# Fitting a minibinder to an Acidimicrobiales methyltransferase

An arginine projects from a helix of the target, a methyltransferase from Acidimicrobiales, and meets both acidic and nonpolar side chains of a 63-residue minibinder. Nothing here is measured in a laboratory: structures and binding outcomes alike are computed predictions.

Target sequence: MTATLATDRGVFSAGQVDTGSRLLLISGPPPVVGDRVIVDVGAGYGPIAVTLAKKNPGATIWAVEVNPRARQLCERNAIALGLTNVRVVTPEEFPENLTVDRIWSNPPIRIGKAPLRELLSSWLTRLAPAGSAHLVVQKNLGADSLAKWLIAEGYGVERRAAQKGFRILDVKPKAEL

Starting binder sequence: MPYQTKNYIDFLDVDKDGKYKILRLKIHPKTGNVSEESEREISKEEFERLYESGKLPIMSMKD

This is the structural model for those sequences.
Amino acid sequence: MTATLATDRGVFSAGQVDTGSRLLLISGPPPVVGDRVIVDVGAGYGPIAVTLAKKNPGATIWAVEVNPRARQLCERNAIALGLTNVRVVTPEEFPENLTVDRIWSNPPIRIGKAPLRELLSSWLTRLAPAGSAHLVVQKNLGADSLAKWLIAEGYGVERRAAQKGFRILDVKPKAEL
Amino acid sequence: MPYQTKNYIDFLDVDKDGKYKILRLKIHPKTGNVSEESEREISKEEFERLYESGKLPIMSMKD
């Protein structure tokens, strides 16, 4: 199903470089001193998660991924880098009441508009008041529509970057009443 | 020879044309900002050797 089958056998399928994840890493915000809980939603092989772990040695990076082969490779990537602050989990394994300081995501646009909005809401509601989320979304796959929807829901949304058909969105928690 | 350092991460990568590469990201020590330091092509044999060593992470996943 995923490219992870090919990597386990030393075979890599030709395919697109993950431009979204690379752009998010380069254009995303610097570390915030004091952050303890950082989540990579839809971590895949974990390039975002392991880079965040290296940037934030005092934080725990939760790499959340539904695909079991991808989780295995994400764990392998963390091990390759000697990282001890990466926790690779399913969504169900993430602690329900754990407050999140930062979310980084190249979210799974392919699941459809409504499921994507539900997924993002389930994570954004966990942000601490001073927390933020940083999303990379293709322009042609609804980045503007997503931003408008988040604003309508009460989140602060700013475009951090626009490059190569991608938008990087900074999302702040809903304002207090 | 690719290696992991305090300020760098070397990733194994396979591009859309099937070329085997090492992508080096730099983490700037003062700011924590990330930049692409280099991207260099390597042979399939070297890629497989590095992959089997378990010492380099993989950057790309095909959707």
């Amino acid at each position: 199903m995923t490219a992870t089958l090919a990597t386990d056998r030393g075979v890599f399928s030709a395919g697109q470089v993950d431009t979204g994840s690379r752009l998010l890493l380069i254009s995303g915000p610097p570390p915030v001193v004091g952050d303890r809980v950082i989540v990579d939603v839809g971590a895949g092989y974990g390039p975002i998660a392991v880079t965040l772990a290296k940037k934030n040695p005092g934080a725990t990076i939760w790499a959340v991924e539904v695909n079991p082969r991808a989780r295995q490779l994400c764990e392998r990537n963390a091990i390759a880098l000697g990282l001890t602050n990466v926790r690779v989990v399913t969504p169900e394994e993430f602690p329900e009441n754990l407050t999140v300081d930062r979310i980084w995501s190249n979210p799974p646009i392919r699941i459809g508009k409504a499921p994507l909005r539900e997924l993002l809401s389930s994570w954004l509601t966990r942000l601490a008041p001073a927390g933020s989320a940083h999303l990379v979304v293709q322009k042609n796959l609804g980045a503007d529509s997503l931003a408008k929807w988040l604003i309508a829901e009460g989140y602060g949304v700013e475009r951090r970057a626009a490059q190569k058909g991608f938008r990087i969105l900074d999302v702040k928690p809903k304002a207090e009443l | 020879m690719p290696y992991q350092t305090k300020n760098y991460i070397d990733f194994l990568d396979v591009d859309k044309d099937g070329k085997y590469k090492i992508l080096r990201l730099k983490i700037h020590p003062k700011t924590g900002n990330v930049s692409e330091e280099s991207e260099r092509e390597i042979s399939k044999e070297e890629f497989e050797r590095l992959y089997e060593s378990g010492k380099l992470p993989i950057m790309s996943m095909k959707d």

That arginine is the target's Arg22. The binder's strands lie against its helix and a second target helix carrying Lys54 and Lys55, while the binder's own helix and final loop reach a third, around Arg76 and Asn77. Each step mutates the incumbent, the best binder so far, and is judged against it.

## Step 1

Should the tyrosine 8 to aspartate variant bind worse than the incumbent?

No, it is predicted to bind about the same, and the incumbent stays. Either residue at this first-strand position makes a backbone hydrogen bond to the target's Lys54, which probably explains why such different side chains are tolerated.

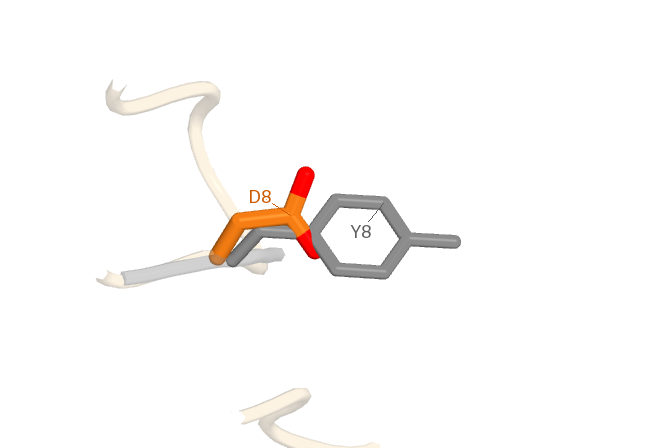
Tyrosine 8 to aspartate, with the old side chain gray and the new one orange; target residues, blue in other close-ups, are too distant to appear. In every panel, a dashed line is a polar contact in that particular model; the text goes by what most predictions agree on, which may be fewer bonds.

## Step 2

Is glycine 32 to serine worth pursuing?

Not for binding, which is predicted to be essentially unchanged. In the third strand, Gly32 only grazes the target's Pro31 and Lys55. Serine rests against that proline and makes a backbone hydrogen bond to the lysine, but the added contacts bring no clear benefit, so glycine stays.

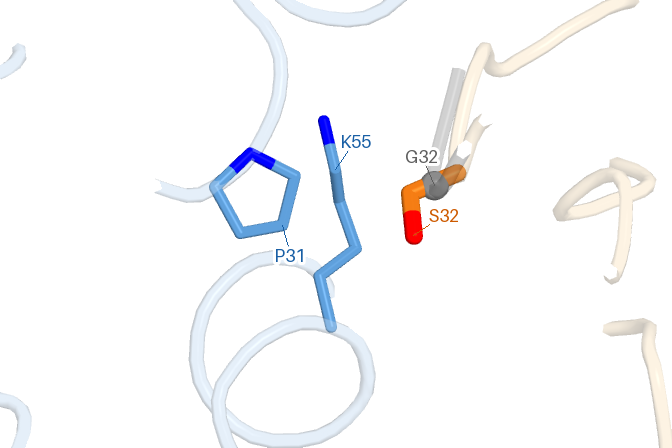
Glycine 32 to serine, beside the target's Pro31 and Lys55.

## Step 3

Is binding worse or better with lysine 55 to tryptophan and lysine 62 to isoleucine?

Far worse, by prediction, and both mutations are dropped. These binder lysines sit in the final loop, brushing the target's Ala80 and Ala14 respectively. With hydrophobic replacements, the binder cannot be placed reliably on the target. Such light original contacts do not explain the loss, and either mutation could be responsible.

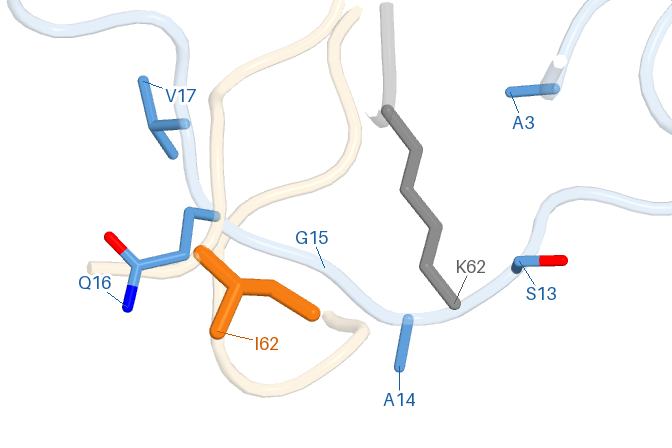
Lysine 62 to isoleucine, overlaid on the earlier design's pose, near the target's Ala3 and Ser13 through Val17.

## Step 4

Should we expect weaker binding from leucine 56 to valine?

No, it is predicted to bind better and becomes the incumbent. In the final loop, Leu56 hardly reaches the target's Ala80, whereas Val56 makes a backbone hydrogen bond to the target's Arg76. The binder's Tyr51 also gains contact with the target's Leu5. Valine branches close to the backbone, so it may favor a loop shape suited to that bond.

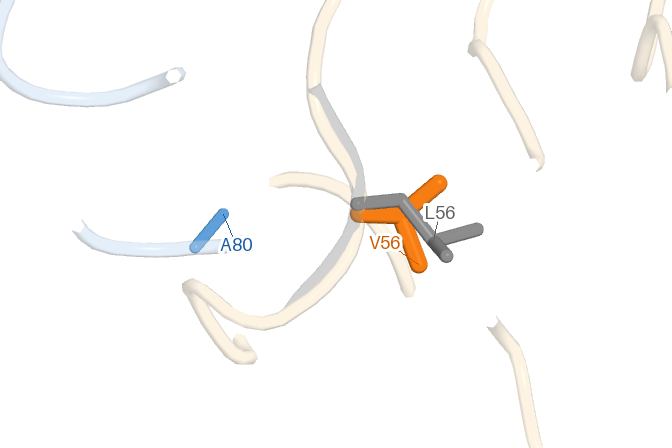
Leucine 56 to valine, beside the target's Ala80.

## Step 5

Is the methionine 59 to phenylalanine variant worth pursuing?

Yes, its predicted binding is better, and it is carried forward with Val56. Met59, also in the final loop, lies against the target's Arg22 and Pro47. Phenylalanine keeps both and adds the target's Asp18, Ser21 and Leu25. A broad, rigid ring seems to fill this space between helices more fully than a flexible chain does.

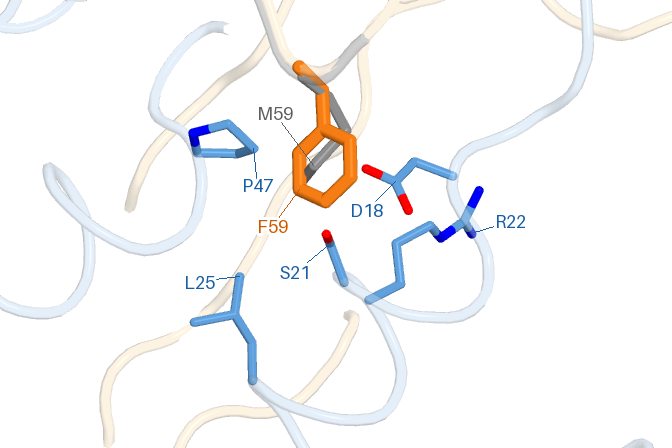
Methionine 59 to phenylalanine, among the target's Asp18, Ser21, Arg22, Leu25 and Pro47.

## Step 6

Does binding get worse or better with leucine 23 to lysine and proline 57 to arginine?

It is predicted to get far worse, so neither is kept. The binder's Leu23, in the second strand, leans on the target's Arg22, and its loop residue Pro57 meets the target's Asn77 and Leu81. The variant has no dependable bound arrangement. New positive charges near the target's Arg22 and Arg76 may be repelled, though the mutations' effects cannot be separated.

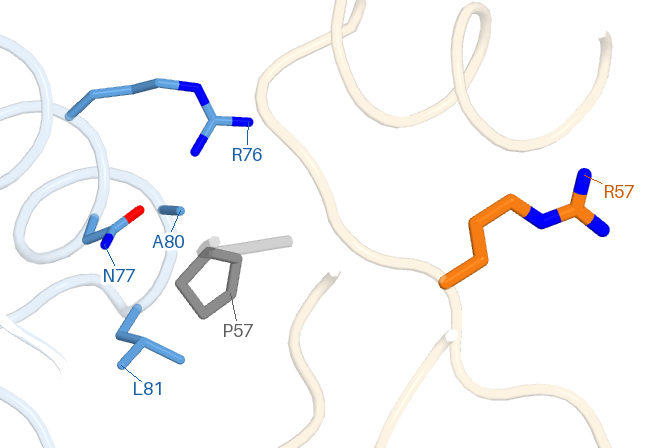
Proline 57 to arginine, overlaid on the earlier design's pose, with the target's Arg76, Asn77, Ala80 and Leu81.

## Step 7

Should lysine 6 to arginine with phenylalanine 59 to isoleucine bind worse than the incumbent?

Yes, far worse in the prediction, and the pair is discarded. Position 6, in the binder's opening loop, loses its faint touch on the target's Lys54. Ile59 leaves the ring's partners for the target's Gln16, Val17 and Tyr45, and the binder's Met61 and Asp63 lose hold of that tyrosine. Vacating the ring's site is a plausible cause, but it is not tested alone.

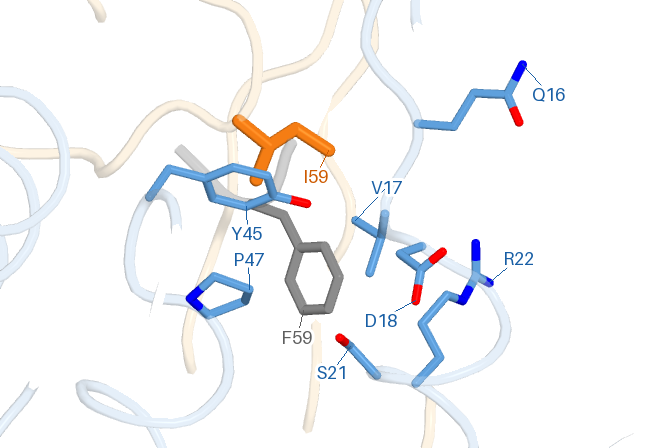
Phenylalanine 59 to isoleucine, with target residues including Gln16, Val17, Arg22, Tyr45 and Pro47.

## Step 8

Is isoleucine 27 to tyrosine worth taking further?

No, predicted binding is far worse, and isoleucine stays. From the second strand, Ile27 nestles against the target's Lys54 and Lys55, whose long carbon chains offer nonpolar surface. With tyrosine, no trustworthy placement of the binder emerges, suggesting that the larger ring does not fit there.

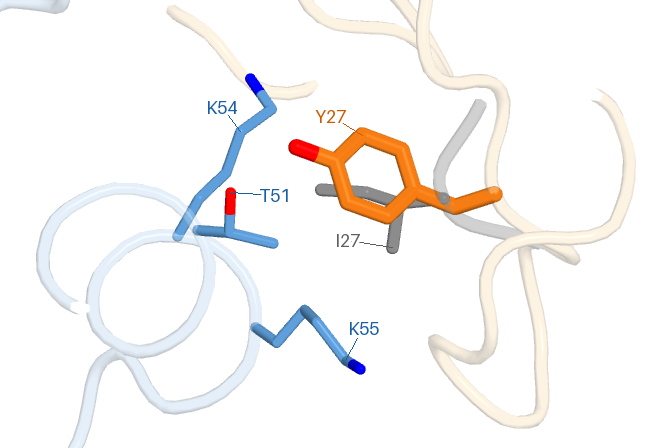
Isoleucine 27 to tyrosine, beside the target's Thr51, Lys54 and Lys55.

## Step 9

Is binding worse or better with glycine 18 to lysine and phenylalanine 59 to leucine?

Far worse, as computed, so the incumbent stands. The binder's Gly18, in the second strand, skims the target's Ala14, while lysine finds no lasting partner. Leu59 keeps the target's Pro47 and reaches Val17, but gives up Asp18, Ser21, Arg22 and Leu25. Hydrophobicity may be insufficient without the ring's shape, although the lysine could also contribute.

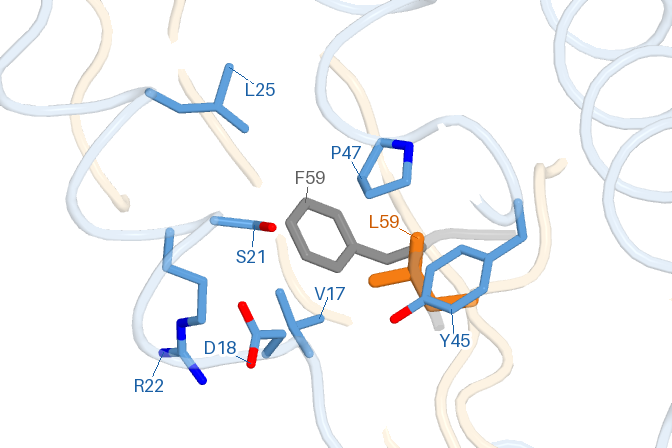
Phenylalanine 59 to leucine, with target residues including Val17, Asp18, Arg22, Leu25 and Pro47.

## Step 10

Should tyrosine 51 to leucine weaken binding?

No, predicted binding is about the same, and tyrosine is retained. This residue of the binder's helix trades side-chain contact with the target's Leu5 and Arg76 for contact with its Phe12. The backbone hydrogen bond to the target's Arg76 survives, which may be why the exchange matters little.

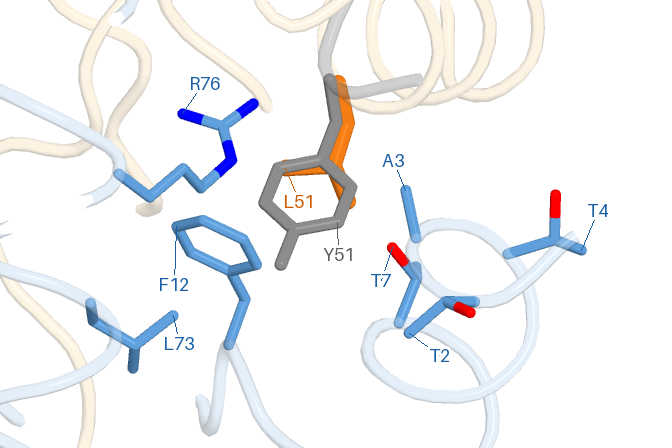
Tyrosine 51 to leucine, with target residues including Phe12, Leu73 and Arg76.

## Step 11

Is the leucine 23 to valine variant worth pursuing?

No, it is predicted to bind far worse and is rejected. The shorter side chain no longer reaches the target's Arg22 from the second strand. The binder's Phe11 also slips from the target's Pro47 and Val50 toward Val17, and the binder's Phe59 loses the target's Asp18. Leucine's nonpolar reach appears to help seat the surrounding interface.

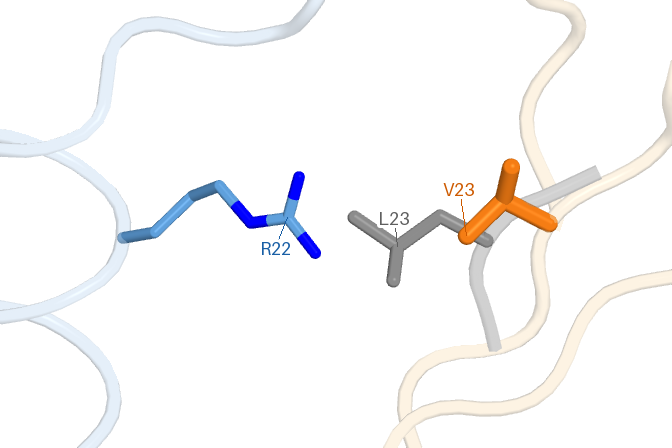
Leucine 23 to valine, beside the target's Arg22.

## Step 12

Do glycine 32 to histidine and phenylalanine 59 to leucine make binding worse or better?

Far worse, according to the prediction, and neither is adopted. Histidine adds bulk near the target's Pro31 and Lys55, while leucine removes the ring beside its Arg22 and Pro47. The variant's position is too uncertain for contacts to be read. Sharing Leu59 with step 9 makes that mutation a suspect without isolating it.

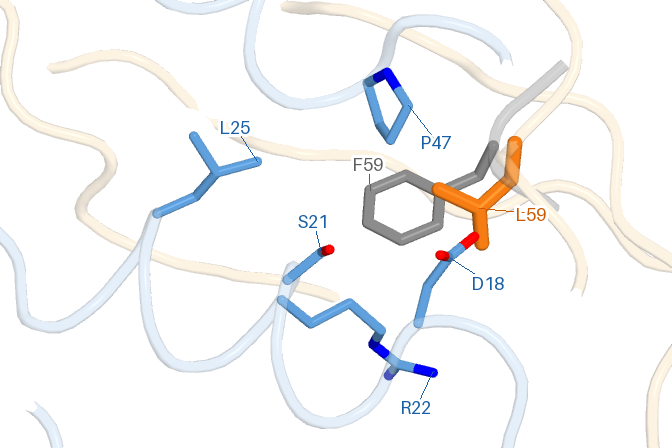
Phenylalanine 59 to leucine, among the target's Asp18, Ser21, Arg22, Leu25 and Pro47.

## Step 13

Should the tyrosine 51 to phenylalanine variant bind worse than the incumbent?

No, it is expected to bind about as well, and the incumbent remains. Without its hydroxyl, the helix's ring leaves the target's Leu5 and meets Val11, Phe12 and Leu73. It still touches the target's Arg76 and keeps the backbone hydrogen bond there, so the hydroxyl looks dispensable.

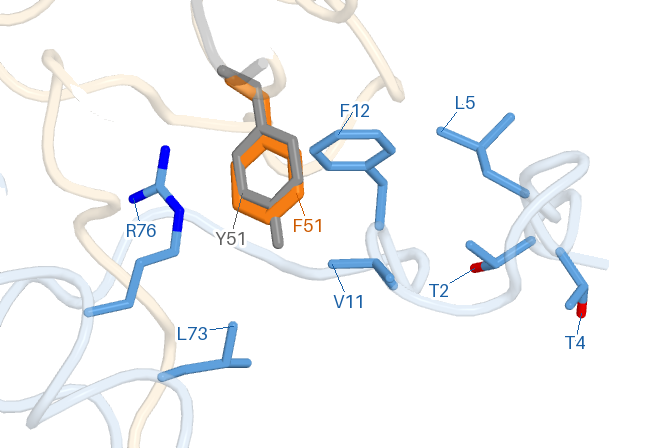
Tyrosine 51 to phenylalanine, with target residues including Leu5, Val11, Phe12, Leu73 and Arg76.

## Step 14

Is phenylalanine 47 to valine worth following up?

No, modelled binding is worse, so phenylalanine stays. From the binder's helix, Phe47 presses against the target's Phe12, which valine scarcely reaches. The binder shifts, its Ile9 losing the target's Thr51 and its Phe59 losing the target's Asp18 and Ser21. The aromatic pairing may help set the binder's orientation.

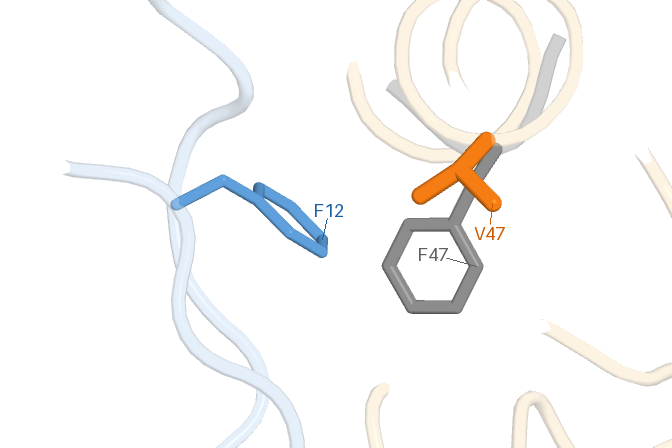
Phenylalanine 47 to valine, beside the target's Phe12.

## Step 15

Is binding worse or better with valine 56 to alanine and phenylalanine 59 to threonine?

The prediction is far worse, and both are set aside. Ala56 loses the backbone bond to the target's Arg76, and small, polar Thr59 exchanges the ring's partners for the target's Tyr45. The binder moves, and its opening loop releases the target's Leu81 and Lys54. Shrinking both residues probably loosens the final loop, though each one's share is unknown.

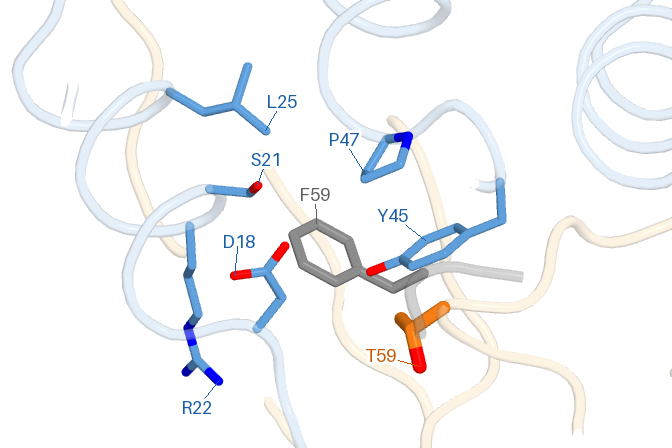
Phenylalanine 59 to threonine, with target residues including Asp18, Arg22, Tyr45 and Pro47.

## Step 16

Should we expect aspartate 13 to asparagine to bind worse?

No, it is predicted to bind better and becomes the incumbent. In the first strand, Asp13 lightly brushes the target's Val17 and Arg22, and asparagine brushes only the arginine. These contacts do not explain the gain. One possibility is that removing a negative charge eases repulsion from the target's Asp18.

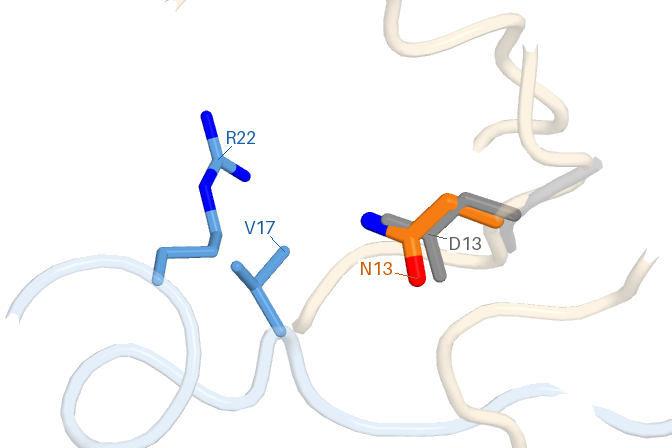
Aspartate 13 to asparagine, near the target's Val17 and Arg22.

## Step 17

Is proline 2 to isoleucine with glutamate 36 to glutamine worth pursuing?

Yes, computed binding is better, and both are kept. Position 2, in the binder's opening loop, has no consistent target contact before or after. In the third strand, Glu36's salt bridge to the target's Arg22 becomes a hydrogen bond from neutral glutamine. The contacts offer no clear reason for the improvement, and neither mutation can take the credit alone.

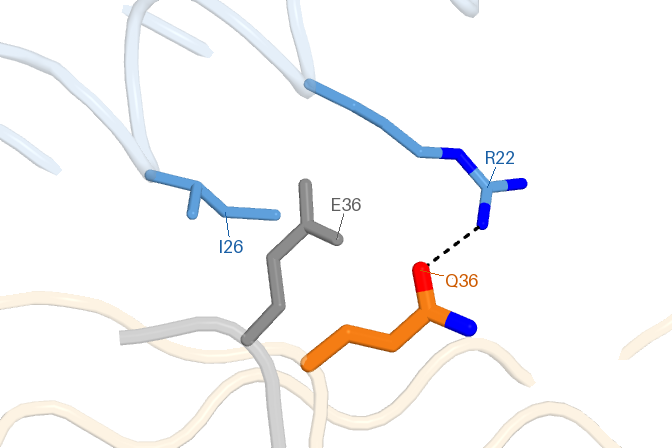
Glutamate 36 to glutamine, beside the target's Arg22 and Ile26.

## Which design comes out best?

The incumbent after step 17 does, with a confidently modelled interface and far better predicted binding than the start. It carries proline 2 to isoleucine, aspartate 13 to asparagine, glutamate 36 to glutamine, leucine 56 to valine and methionine 59 to phenylalanine.

Final binder sequence: MIYQTKNYIDFLNVDKDGKYKILRLKIHPKTGNVSQESEREISKEEFERLYESGKVPIFSMKD

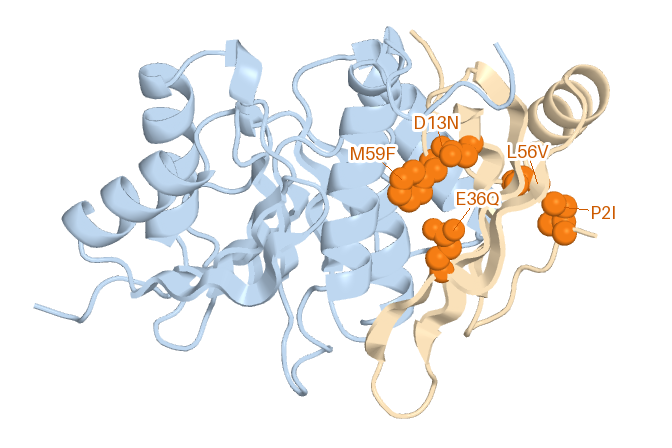
The final complex, with the target pale blue, the binder pale orange and side chains that differ from the start as orange spheres.

## What does this target want from a binder?

The predictions favor well-fitted nonpolar side chains around the target's Arg22: phenylalanine at binder position 59 and leucine at 23. The binder's Gln36 and Glu39 supply that arginine's polar partners. Asparagine is preferred to aspartate at binder position 13, and in the final complex it hydrogen-bonds to the target's Asp18.

Elsewhere, they favor the binder's Ile27 against the target's Lys54 and Lys55, phenylalanine over valine at binder position 47, and valine at 56, where the backbone bonds to the target's Arg76. Binder positions 8 and 51 tolerate the replacements tried, which preserve their backbone hydrogen bonds.

The predictions argue against shortening the binder's Leu23 or Phe47, or putting a bulky ring at position 27. Every variant that gives up Phe59 fares far worse, as does the one with positive charges at binder positions 23 and 57, although these warnings rest on paired mutations.